# Tuning a nanobody against a DUF4348 protein

The target is a DUF4348 domain-containing protein from Chitinophaga. Its binding site combines a largely hydrophobic patch of strands with loops rich in charged and aromatic residues.

Target sequence: MSRKRNRRVLLIFALLFYFFKSVGQQYSCCDREIKPFIEAFREAESGEMDYTDTFKKSIRLIFEKEFDDSIMVMLDDSIIYNSMIITNKPYAPRAKFIDVDYSMKKDTPYLVIKRADGKCIWFYLIPGHRVAYINYFKDPGVWMVELSNIHRQYI

Starting nanobody: QVQLQESGGGLVQPGGSLRLSCAASGDFSKVRMVGWYRQAPGHQRELVAVKIRSGIEIYTESVKGRFTISRDNARKMVYLQMNSLKPEDTAVYYCNADSGAGRYPGSDDYEYWGQGTQVTVSS

This is the structural model for those sequences.
Amino acid sequence: MSRKRNRRVLLIFALLFYFFKSVGQQYSCCDREIKPFIEAFREAESGEMDYTDTFKKSIRLIFEKEFDDSIMVMLDDSIIYNSMIITNKPYAPRAKFIDVDYSMKKDTPYLVIKRADGKCIWFYLIPGHRVAYINYFKDPGVWMVELSNIHRQYI
Amino acid sequence: QVQLQESGGGLVQPGGSLRLSCAASGDFSKVRMVGWYRQAPGHQRELVAVKIRSGIEIYTESVKGRFTISRDNARKMVYLQMNSLKPEDTAVYYCNADSGAGRYPGSDDYEYWGQGTQVTVSS
């Protein structure tokens, strides 16, 4: 009796603790001082693609060079990617694309991007800014994210 | 293609200032991210500063507050203003430009490096 009750009580506390982490405390593990830069809307130049369509609920995440990390990406509370990203090796692509479809979302969702060491960044998605350029700089240990309406040419 | 050439290095006393310049030639308009790196003898090349076209600037901790990166698109120039120089800042400084990531190993077309300029801080 006591062990079954203790496990049920532990599960209830774990669910409550998880709920509070999902609503507010999950942002506490992210650097609240680091926000994505939102590039002003611009026209595509030669070789670029226009990703402005404000009715299309999708975004391409572009993990640029210098990754050799386990990366987790969450859309709201759902893990949508959890694997290695390698962009810093001669035999690997110098960018990793992850396409996120959020057409099923009624409200404006957010993304959380997290390294295995716990360093993370979060941001709300913005209609028309459908490309995110993502970098991490180990010194000083910060994320850099730029939201854009323009997809640069990757050959 | 983008070609980069640094200038403005030299010998300076501790507490002094230098301004490094990096002249770009070629299709600089595609360059989204510019940076300065440095390498002292026997050390790995390390980040000094990065600036993206959108305005974000990132500095290594040891230079924060003393160094300022800037970019002039009309003149195709990247600058590093270095104030309050210390002997530990002695290194070869390299300009870097990144216009995108290639999908194939061995391609240099999307990341470009200058030849470097020596900065020596000694009394």

All structures and binding changes here are computed, and none is confirmed by experiment. Residues are numbered sequentially along each chain, not by an antibody scheme. Each variant alters the best nanobody so far, the incumbent, and is compared with it.

## 1. S to A at position 107

In the nanobody's CDR3, S107 makes a backbone hydrogen bond to target R94. With alanine, the modelled interface improves, and this variant becomes the incumbent. A107 only grazes target I155, so the contacts do not explain the gain.

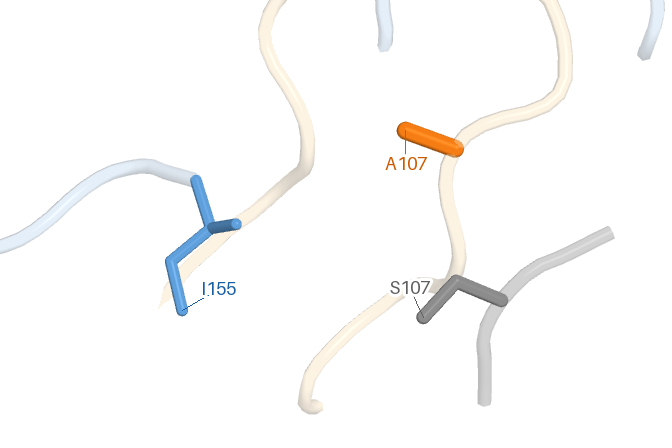
S to A at position 107 near target I155, with the old binder laid onto the new pose, the old side chain gray, the new one orange and target residues blue. In every panel, a dashed line is a polar contact in that particular model; the description keeps to bonds found in a majority of the models.

## 2. A to P at position 101, R to Y at position 103

CDR3's A101 rests on target R94 and Y154, while R103 meets target F97 and Y154 and pairs backbones with I155. The variant scores below the incumbent and is dropped.

P101 adds target E64 and A95, and Y103 keeps the aromatic contacts but lacks the backbone bond. That loss may matter, though the two substitutions cannot be separated here.

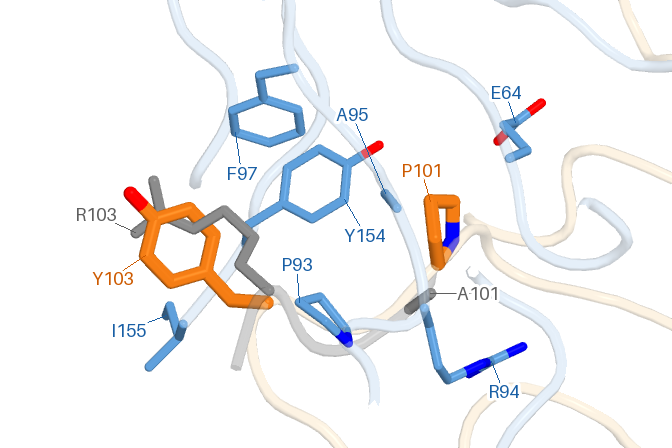
A to P at position 101 and R to Y at position 103, among target residues including R94, F97, Y154 and I155.

## 3. I to S at position 52

I52 in CDR2 lies against target M144 and E146. Computed binding goes up, and serine is carried forward. S52 still touches M144 and now hydrogen-bonds to E146, whose carboxylate probably prefers a hydroxyl neighbour to a hydrocarbon.

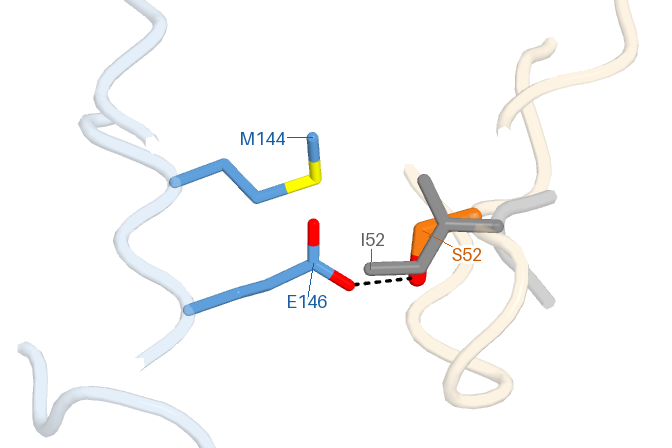
I to S at position 52, with target M144 and E146.

## 4. M to F at position 33

CDR1's M33 sits on target F137 and M144. The phenylalanine variant is less likely to bind, by the model, so methionine stays.

F33 trades F137 for target N135, and binder T60 loses its hydrogen bond to target D139. A rigid ring may fit this patch less well than a flexible chain.

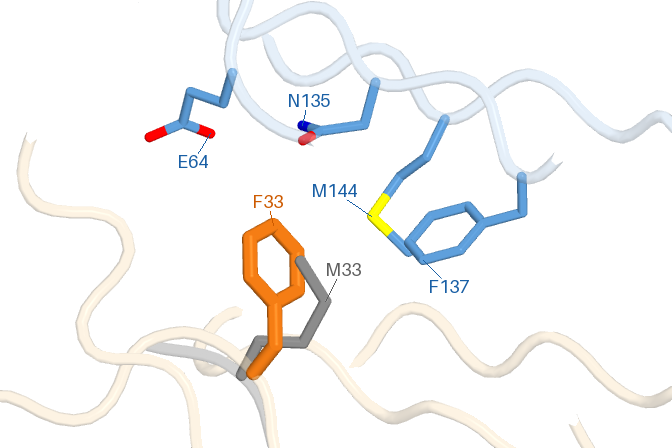
M to F at position 33, with target E64, N135, F137 and M144.

## 5. D to N at position 109

D109 in CDR3 forms a salt bridge with target R94. Computed binding is about unchanged, and the incumbent stands. Neutral N109 hardly reaches R94, suggesting that the bridge adds little, as is common for charge pairs that compete with water.

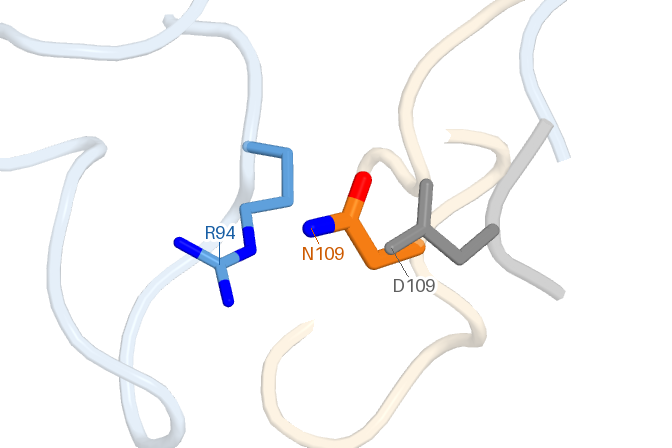
D to N at position 109, with target R94.

## 6. I to L at position 58

CDR2's I58 nestles among target F137, P140, V142 and M144. Leucine scores far below the incumbent and is discarded.

The model cannot place this variant reliably, leaving no contacts to interpret. Perhaps the site prefers a side chain that branches next to the backbone, as isoleucine does.

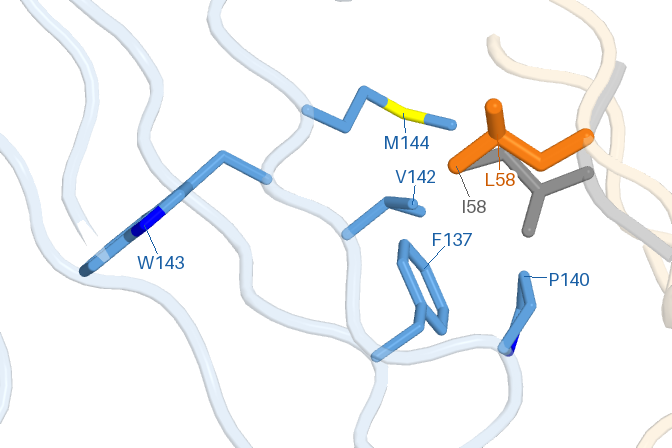
I to L at position 58, with target F137, P140, V142, W143 and M144.

## 7. Y to F at position 110

Y110 in CDR3 leans on target I155. The variant scores about level with the incumbent and is not adopted. F110 only brushes I155, so neither the hydroxyl nor that packing seems essential.

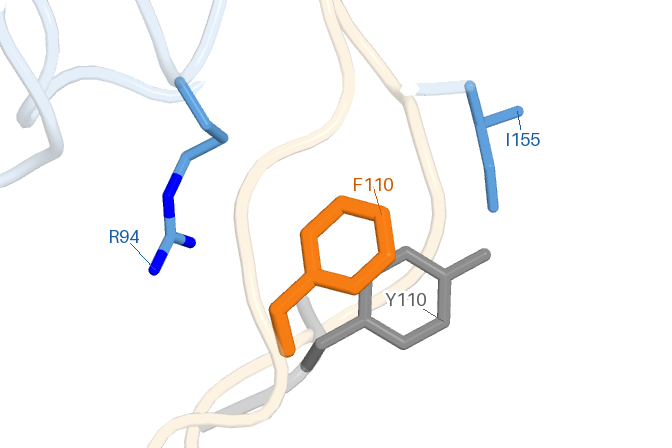
Y to F at position 110 near target R94 and I155, with the old binder laid onto the new pose.

## 8. Y to I at position 59

CDR2's Y59 has only glancing contact with target P140. The modelled interface deteriorates, and tyrosine is retained. I59 is similarly peripheral, so the contacts offer no explanation.

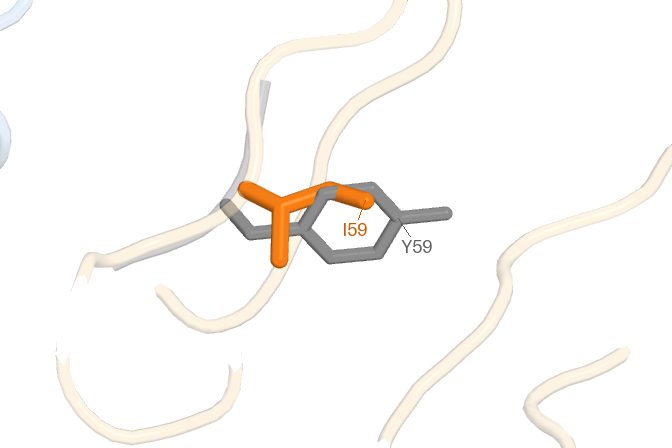
Y to I at position 59, with no target residue close enough to draw.

## 9. R to Q at position 32

R32 in CDR1 forms a salt bridge with target E64 but also presses against target R152, another positive charge. Computed binding holds roughly steady, leaving the incumbent in place.

Q32 hydrogen-bonds to R152, while the E64 bridge disappears, as does the one between binder D109 and target R94. Relief from repulsion may balance the lost attraction.

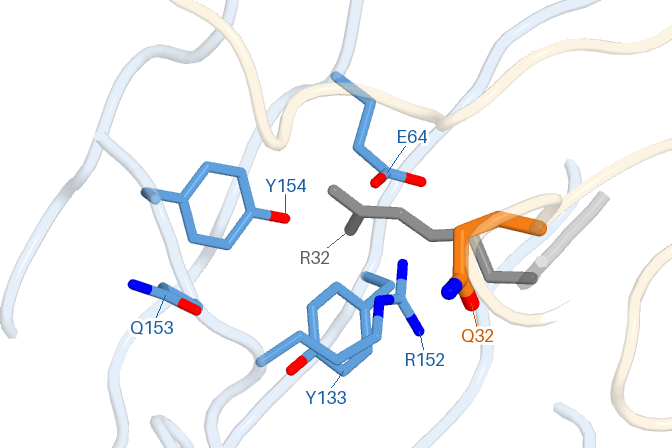
R to Q at position 32, with target E64, Y133, R152, Q153 and Y154.

## 10. R to F at position 32

The starting point is again binder R32, beside target E64 and R152. Phenylalanine scores above it and joins the incumbent.

F32 lies against both residues without carrying a charge. Since neutral glutamine brings no gain, the ring's packing probably contributes beyond simply removing the repulsion.

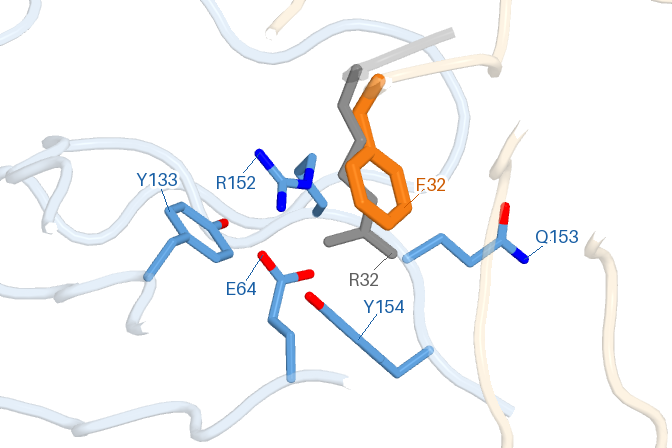
R to F at position 32, with target E64, Y133, R152, Q153 and Y154.

## 11. A to P at position 101

This time CDR3's A101, which touches target R94 and Y154, changes alone. Computed binding goes down sharply, and alanine stays.

P101 keeps those contacts and adds target A95, but backbone hydrogen bonds vanish between binder G102 and target R94 and between binder R103 and target I155. Proline's constrained backbone likely pulls the loop out of alignment.

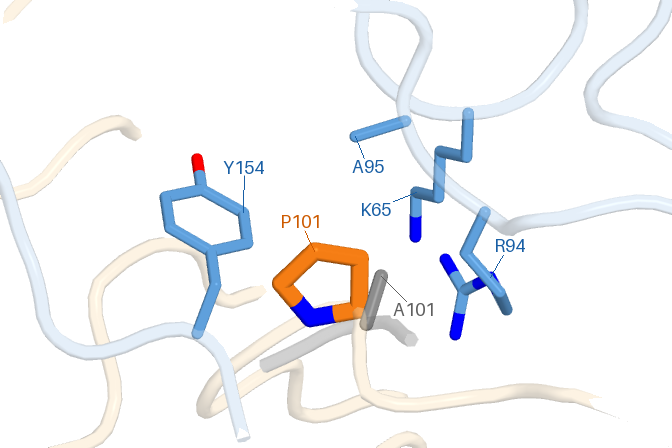
A to P at position 101, with target K65, R94, A95 and Y154.

## 12. I to G at position 56, I to V at position 58

In CDR2, I56 covers target F37, M144 and E146, and I58 covers target F137, P140, V142 and M144. By the model, the variant is more likely to bind, and both substitutions are kept.

G56 bonds to E146 through its backbone, and V58 retains V142 and M144. Binder M33 and L47 pick up F137 and P140 respectively, while S52 gains a hydrogen bond to target R152. Smaller residues may let the loop settle closer, but neither substitution can be credited alone.

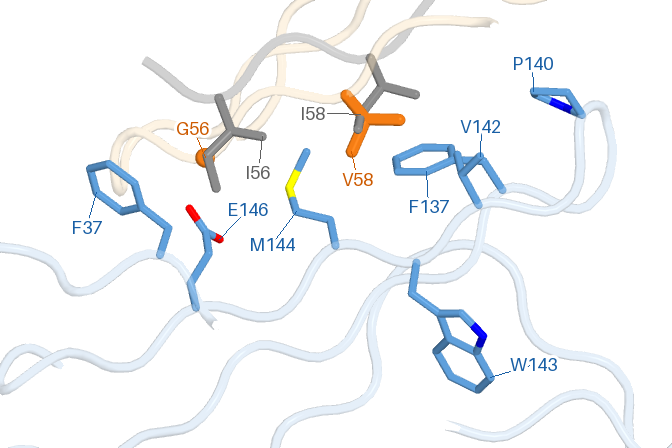
I to G at position 56 and I to V at position 58, among target residues including F37, F137, V142, M144 and E146.

## 13. A to P at position 101

In the current incumbent, A101 pairs its backbone with that of target I155. The modelled interface deteriorates badly, and proline is rejected.

P101 touches target R94 and Y154, but the backbone bond is gone, along with the bond from binder S52 to target R152. Proline's rigidity and missing amide hydrogen probably make it a poor partner for backbone pairing.

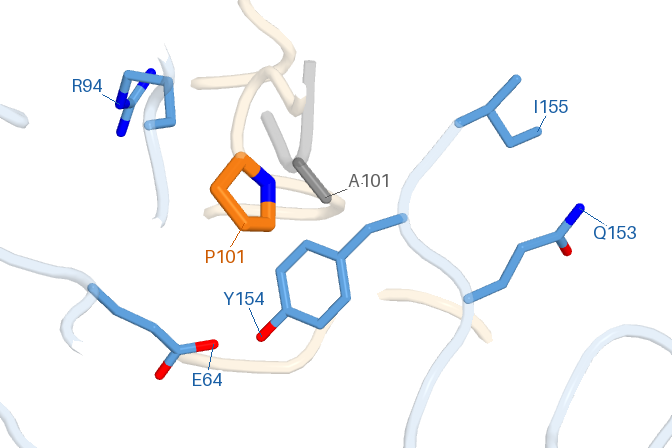
A to P at position 101, with target E64, R94, Q153, Y154 and I155.

## 14. G to L at position 55, V to I at position 58

CDR2's G55 makes a backbone hydrogen bond to target E146, and V58 contacts target V142 and M144. Computed binding goes down, so neither substitution is kept.

L55 adds target F37 and I58 reaches target F137, yet binder F32 and S52 both lose their hold on target R152. Added bulk at either position may displace the loop.

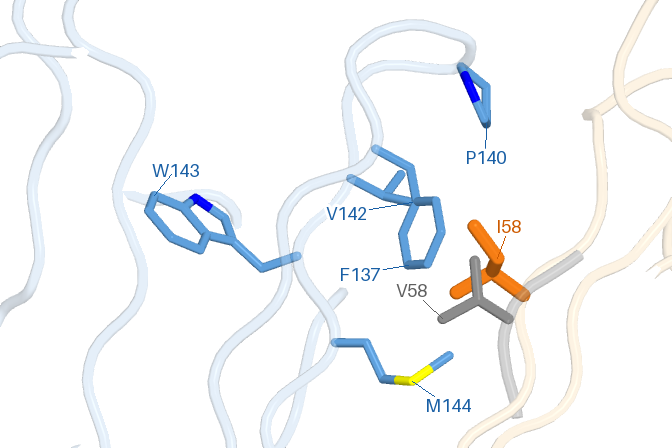
V to I at position 58, with target F137, P140, V142, W143 and M144.

## 15. F to R at position 32

F32 in CDR1 now rests against target E64, K65 and R152. The arginine variant scores below the incumbent, so phenylalanine remains. R32 merely skims target E64, R152 and Y154 without recovering its salt bridge, which supports the idea that ring packing is useful here.

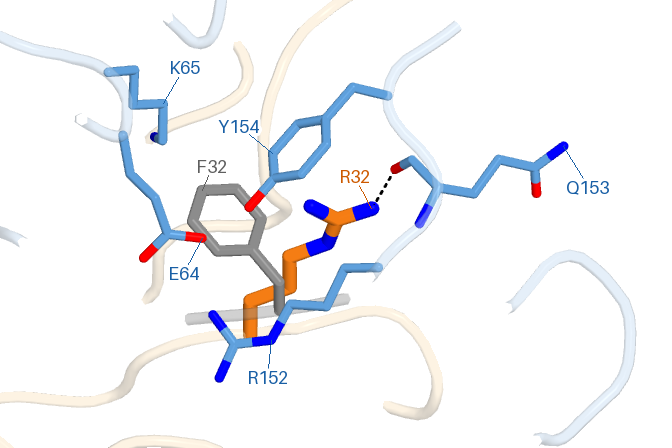
F to R at position 32, with target E64, K65, R152, Q153 and Y154.

## The resulting design

The best design is variant 12, which differs from the start by F32, S52, G56, V58 and A107. It scores far above the starting nanobody, and its interface is predicted with confidence.

Final nanobody: QVQLQESGGGLVQPGGSLRLSCAASGDFSKVFMVGWYRQAPGHQRELVAVKSRSGGEVYTESVKGRFTISRDNARKMVYLQMNSLKPEDTAVYYCNADSGAGRYPGADDYEYWGQGTQVTVSS

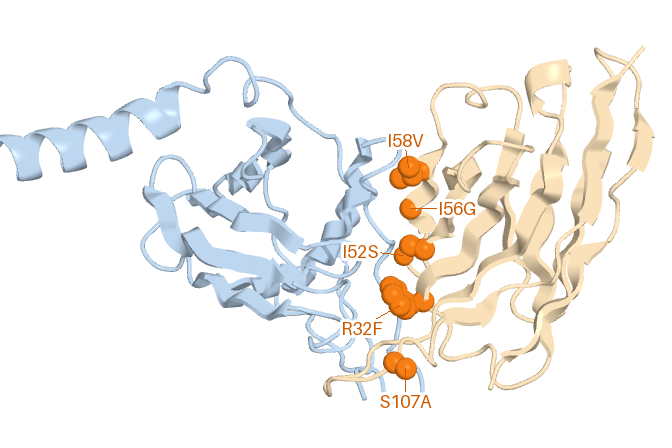
The final complex, with the target pale blue, the binder pale orange and side chains that differ from the start as orange spheres.

## What this target wants

The predictions favor an uncharged aromatic at binder position 32, against target E64, K65 and R152, and a small hydrogen-bonding side chain at 52, facing target E146 and R152. Glycines at 55 and 56 offer their backbones to E146, in a compact CDR2 favored together with valine at 58. Binder M33, L47, V50 and V58 cover the hydrophobic patch around target F137, V142 and M144.

In CDR3, the predictions favor keeping positions 101 to 103 free to pair backbones with target R94 and I155, while the charge at 109 and the hydroxyl at 110 appear dispensable. They argue most strongly against proline at 101 and leucine at 58, and also against phenylalanine at 33, isoleucine at 59 and enlarging 55 and 58 together.